Client: The target is the oxidoreductase SwnR, or possibly one domain of it, and the binder is a 72-residue minibinder.

Target sequence: MRVAIAGYGDLTRYICEEFVKAGHVLVILTRSYKPQLESQGVAQAITDYSPSSLRAPLADCEVLISTISDISSAYTNVHRNLILACQESPRCKRFIPAEFVADIEAYPDEPGFYYAPHEPIREMLRGQTDLEWTLVCIGWLSDYFVPSKNRHIKDIGEFHPMNWAGNKIVIPGTGNEPVDFTWARDVVRGLASLIEAPRGSWEPYTFMSGERSCWNDATRLAVQKYRPGIPIQHVSLHSVAGMIKTAKDENTEVLADYYLLSISQACAIPTDKVEAHREKYFSGVTFRSLRDGLCQVDEHPDSIL

Starting binder: MRDRDEELDERMREHVKLYAEILLWRWRRRRRKADGIEDDDDDGYVVNPDDLDDSQRRRVLNFADRFLESNR

What does the site look like?

Consultant: It combines a nonpolar helical patch (Leu237, Ala241, Ile244, Leu260) with an acidic loop (Asp109, Glu110). Residues numbered above 100 are the target's; the rest are the binder's. All structures and binding effects here are computed, not measured. Each variant is compared with the parent, the best design so far.

Client: What does Arg30Val/Asn62Trp/Phe63Leu/Ser70Gln do?

Consultant: Predicted affinity falls sharply. On helix 1, Val30 loses arginine's contact with Tyr115. On helix 2, Trp62 gives up the hydrogen bond to Tyr107, and the smaller Leu63 keeps Ser264 but not Leu237 or Ile263. These losses probably add up.

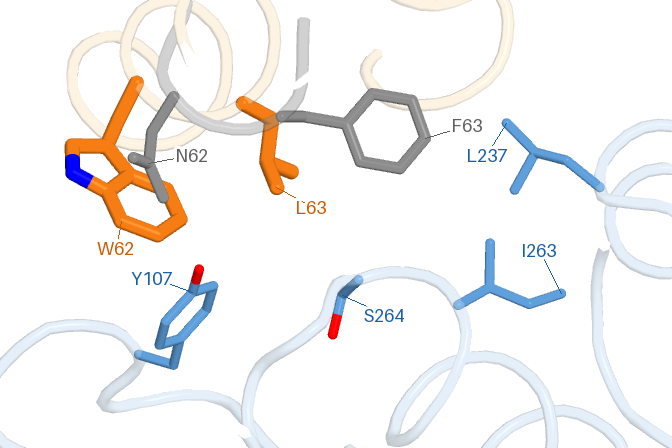
Phe63Leu and Asn62Trp near Tyr107, Leu237 and Ile263, with old side chains gray, new ones orange and target residues blue. In every panel, a dashed line is a polar contact in that particular model; a bond that most other predictions lack is treated as absent in the text.

Client: And Ile22Phe/Leu23Arg/Arg59Leu/Asn71His?

Consultant: It is predicted to be strongly deleterious, with no reliable binding pose. The parent's Ile22, on helix 1, nestles among Leu237, Ala241, Ile244 and Leu260, where a ring may not fit. Leucine also cannot reproduce the salt bridge from Arg59, on helix 2, to Asp109.

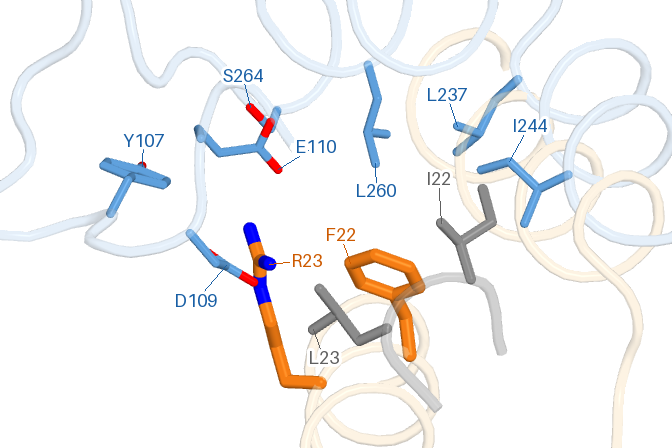
Ile22Phe and Leu23Arg near Asp109, Leu237 and Leu260, with the variant overlaid on the parent's pose.

Client: How about Tyr19Asp/Arg29His/Arg59Phe/Phe63Leu?

Consultant: Predicted affinity is much lower, and the binder's placement is uncertain. Tyr19, on helix 1, normally rests against Leu260 and Ser264; burying aspartate there would plausibly be costly. Arg59's charge and Phe63's ring also disappear.

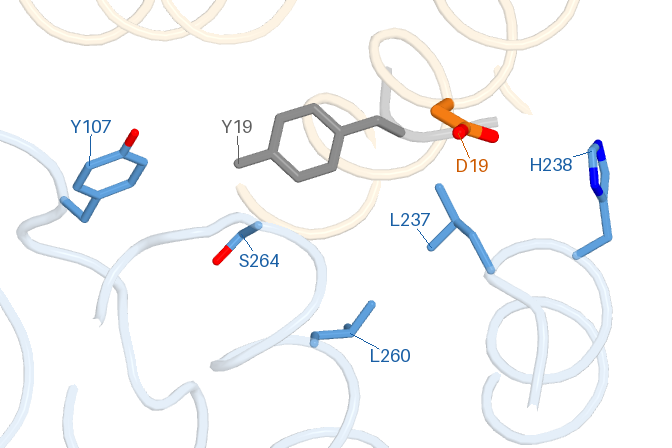
Tyr19Asp near Leu260 and Ser264.

Client: What about Ile22Val/Arg29Phe/Asp40Glu/Ser70Glu?

Consultant: This is expected to reduce affinity. Valine, one carbon shorter, retains Ala241 and Leu260 but loses Leu237 and Ile244. On helix 2, Glu70 sits near the like-charged Glu177. Looser packing and repulsion could both contribute.

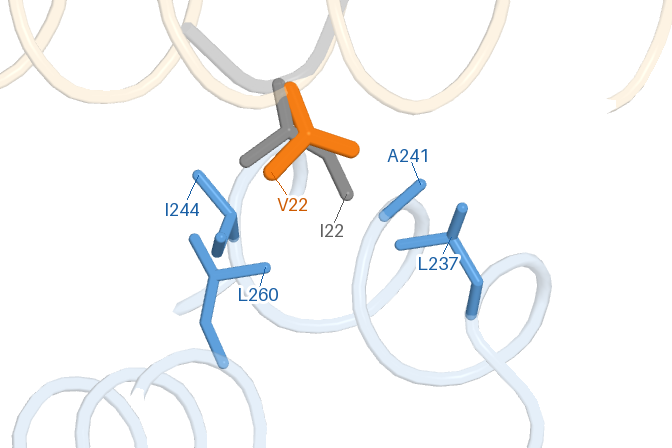
Ile22Val among Leu237, Ala241, Ile244 and Leu260.

Client: How does Leu18Gly/Tyr19Phe/Phe63Met/Asn71Asp fare?

Consultant: The predicted effect is strongly negative, and no dependable pose emerges. Glycine removes the side chain that meets Leu237, His238 and Ala241, and may loosen helix 1. The milder replacements at 19 and 63 cannot be judged separately.

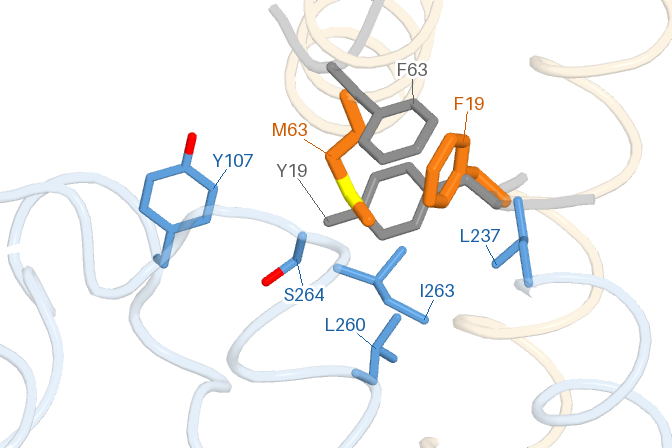
Tyr19Phe and Phe63Met near Leu237, Leu260 and Ser264.

Client: And Leu18Tyr/Leu23Pro/Arg59Asn/Asn62His?

Consultant: Predicted affinity falls steeply, leaving the pose unresolved. Proline probably disrupts helix 1, while the residues that bond to Asp109 and Tyr107 from helix 2 are both replaced.

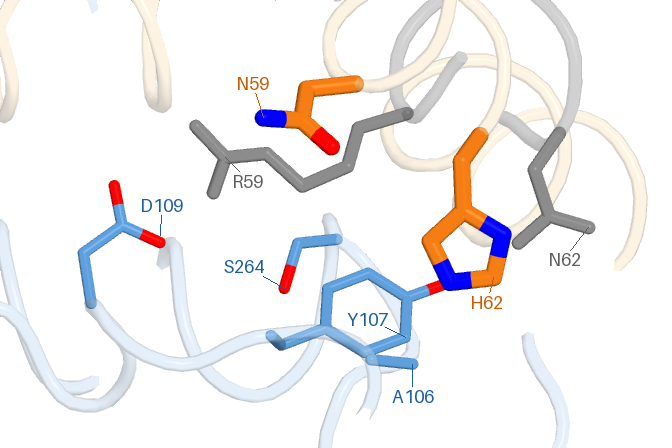
Arg59Asn and Asn62His near Tyr107 and Asp109, with the variant superimposed on the parent's pose.

Client: What happens with Asp40Phe/Arg59Lys/Ser70Ala/Asn71Asp?

Consultant: Predicted affinity is lower. Lys59 preserves the Asp109 salt bridge and Ala70 meets Glu177, while loop position 40 and helix position 71 lose only faint contacts with Lys248 and Thr174. The contacts offer no clear explanation.

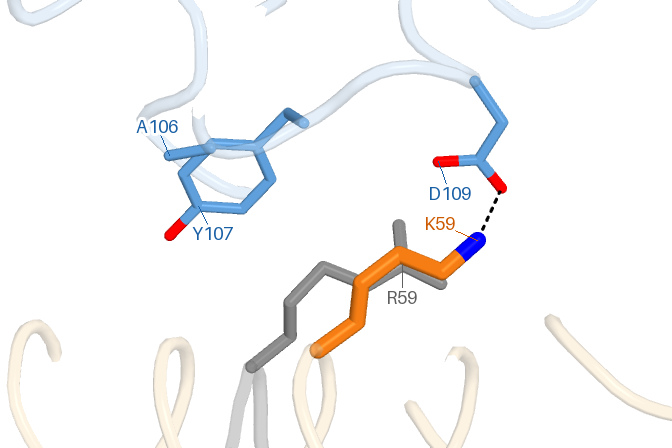
Arg59Lys beside Tyr107 and Asp109.

Client: What of His15Trp/Tyr19Leu/Trp25Val/Arg29Ser?

Consultant: It is expected to reduce affinity greatly, and yields no trustworthy pose. In the parent, His15 touches Leu237, Tyr19 covers Leu260 and Trp25 lies against Lys245. Resizing them together may spoil the fit of helix 1.

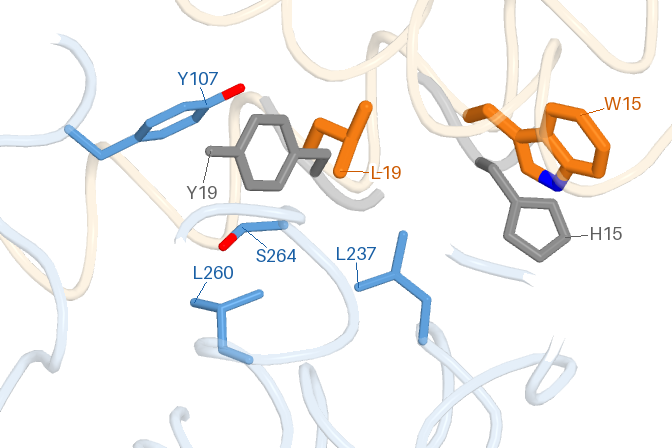
Tyr19Leu and His15Trp near Leu237, Leu260 and Ser264.

Client: And Leu18Ile/Asp43Thr/Gly44Ser/Arg66Lys?

Consultant: Predicted affinity rises, making this the new parent. Ile18 keeps Leu237 and His238 but loses Ala241. On helix 2, Lys66 retains Gln265 without arginine's close approach to Arg212, which may ease repulsion. Arg59 gains a salt bridge to Glu110, while the loop replacements make little contact. No single replacement can be credited.

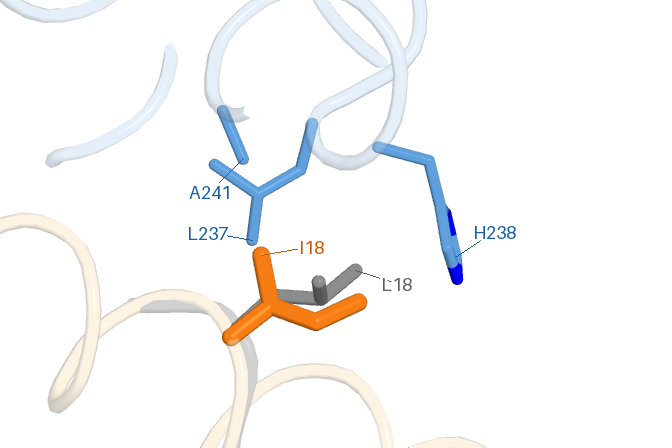
Leu18Ile beside Leu237, His238 and Ala241.

Client: What does Ile18Leu/Arg26Tyr/Arg30Ala/Phe63Met do?

Consultant: The predicted effect is heavily negative, with no convincing pose. From helix 1, the parent's Arg26 pairs with Asp109, Glu110 and Asp257, and Arg30 with Asp109. Removing both charges beside such an acidic surface is a likely cause, though Phe63 is lost too.

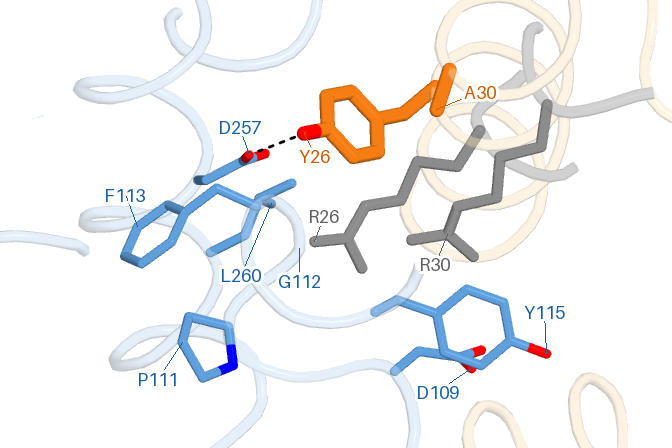
Arg26Tyr and Arg30Ala near Asp109, Tyr115 and Asp257.

Client: How about Ile22Pro/Arg30His/Asp41Ser/Arg59Lys?

Consultant: Predicted affinity is far lower. The pose shifts, and His15 and Ile18 leave Leu237, perhaps because proline distorts helix 1. Loop residue 41 loses its salt bridge to Lys248. Lys59 still pairs with the acidic loop and His30 gains hydrogen bonds to Gly112 and Asp257, apparently without compensating.

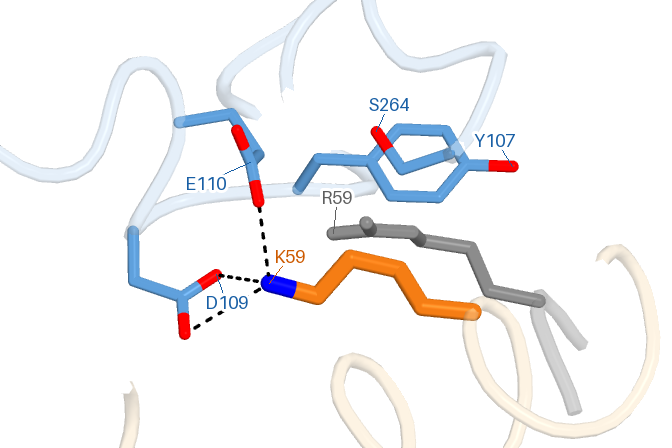
Arg59Lys near Asp109 and Glu110, with the parent overlaid on the variant's pose.

Client: And Trp25Leu/Tyr45Phe/Phe67Trp/Ser70Val?

Consultant: This is predicted to be beneficial and becomes the parent. Leu25 keeps Lys245 and adds Ile244, while Val70 settles against Asn176, which serine only grazed. Trp67 just brushes Gln265, and Phe45, in the loop, stays off the target. Snugger packing may outweigh the loss of Arg30's salt bridge to Asp109.

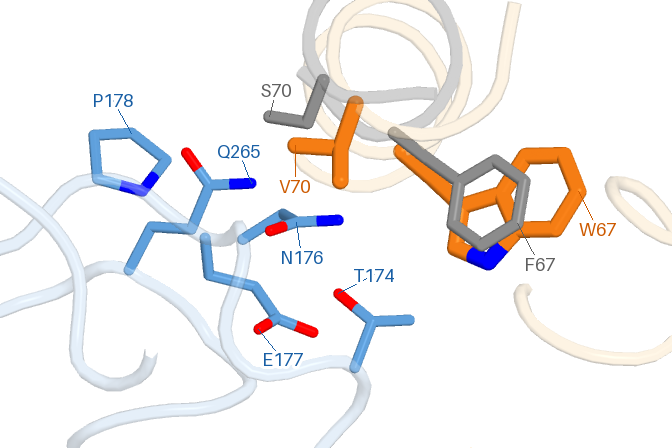
Ser70Val and Phe67Trp near Asn176, Glu177 and Gln265.

Client: What about His15Ala/Arg29Leu/Arg59Glu/Asn71Pro?

Consultant: Predicted affinity falls a long way. Glu59 puts negative charge beside Asp109 and Glu110, presumably turning attraction into repulsion. On helix 1, Leu29 loses arginine's hydrogen bond to the Ile244 backbone, and Ala15 scarcely reaches Leu237.

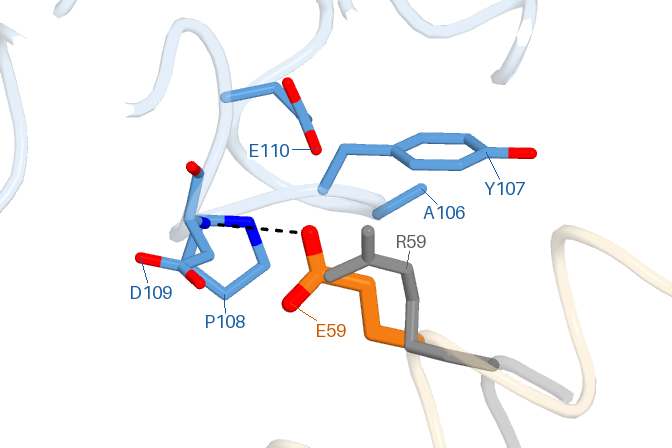
Arg59Glu beside Asp109 and Glu110.

Client: How does His15Gly/Arg30Ile/Lys33Asn/Lys66Ser fare?

Consultant: It is predicted to be markedly deleterious. Gly15 almost loses Leu237, Asn33 forfeits helix 1's salt bridge to Glu253, and Asn62 no longer bonds to Tyr107. Ile30 still meets Tyr115 and Ser66 hydrogen-bonds to Gln265, but that seems insufficient.

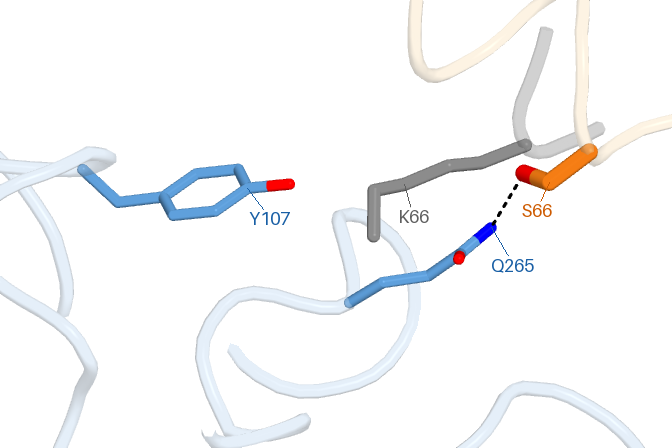
Lys66Ser near Tyr107 and Gln265.

Client: And His15Glu/Glu21Ser/Trp27Ala/Asn62Asp?

Consultant: Predicted affinity is higher, so this becomes the parent. Glu15 keeps Leu237, probably through the nonpolar stem of its side chain. Asp62 preserves the hydrogen bond to Tyr107, and Lys66 adds its own. Position 27 has no lasting contact either way. The salt bridges from Glu21 to Lys245 and Arg59 to Glu110 disappear, so contacts only partly explain the gain.

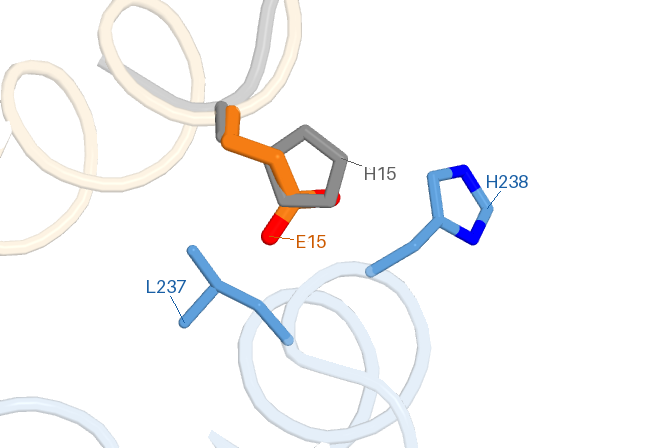
His15Glu beside Leu237 and His238.

Client: What happens with Ile22Val/Leu23Ile/Arg29Leu/Lys66Asn?

Consultant: The predicted effect is strongly negative. Val22 again loses Leu237 and Ile244, and Leu29 cannot hydrogen-bond to the backbone of Ile244 and Lys245. Asn66 holds Gln265, but neither it nor Asp62 bonds to Tyr107. Both helices appear less well anchored.

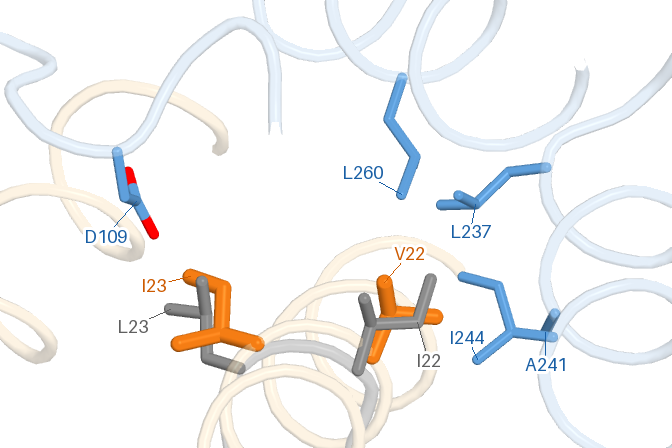
Ile22Val and Leu23Ile near Asp109, Leu237 and Ile244.

Client: Which design is best overall?

Consultant: The one combining Leu18Ile/Asp43Thr/Gly44Ser/Arg66Lys, Trp25Leu/Tyr45Phe/Phe67Trp/Ser70Val and His15Glu/Glu21Ser/Trp27Ala/Asn62Asp. Its predicted affinity is far higher than the starting binder's, and its interface is modelled with confidence.

Final binder: MRDRDEELDERMREEVKIYASILLLRARRRRRKADGIEDDDDTSFVVNPDDLDDSQRRRVLDFADKWLEVNR

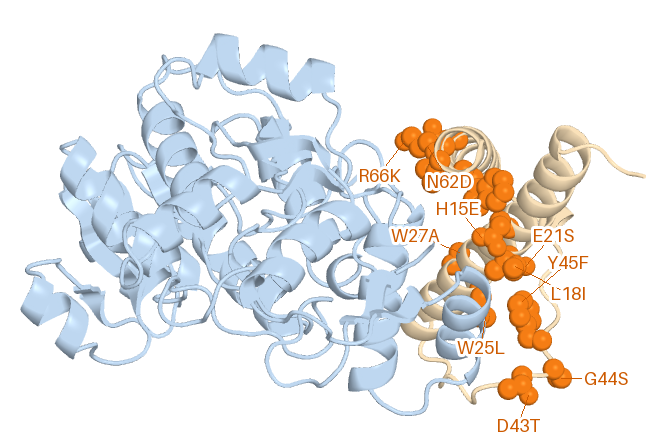
The final complex, with the target pale blue, the binder pale orange and side chains that differ from the start as orange spheres.

Client: So what does this target want?

Consultant: The predictions favor nonpolar side chains fitted to the helical patch: isoleucine at 22, supported by Ile18, Tyr19 and Phe63, with Leu25 against Lys245 and a side chain at 15 long enough to reach Leu237. They favor positive charge at 26 and 59, facing Asp109, Glu110 and Asp257. Around the edge, Arg29 bonds to the target backbone, Arg30 covers Tyr115, Asp62 and Lys66 bond to Tyr107, and Val70 rests against Asn176 and Glu177.

They disfavor resizing Ile22, replacing Phe63, removing positive charge near the acidic loop, placing acids at 19, 59 or 70, and putting glycine or proline in helix 1. Because the replacements come in groups, each of these preferences remains an inference.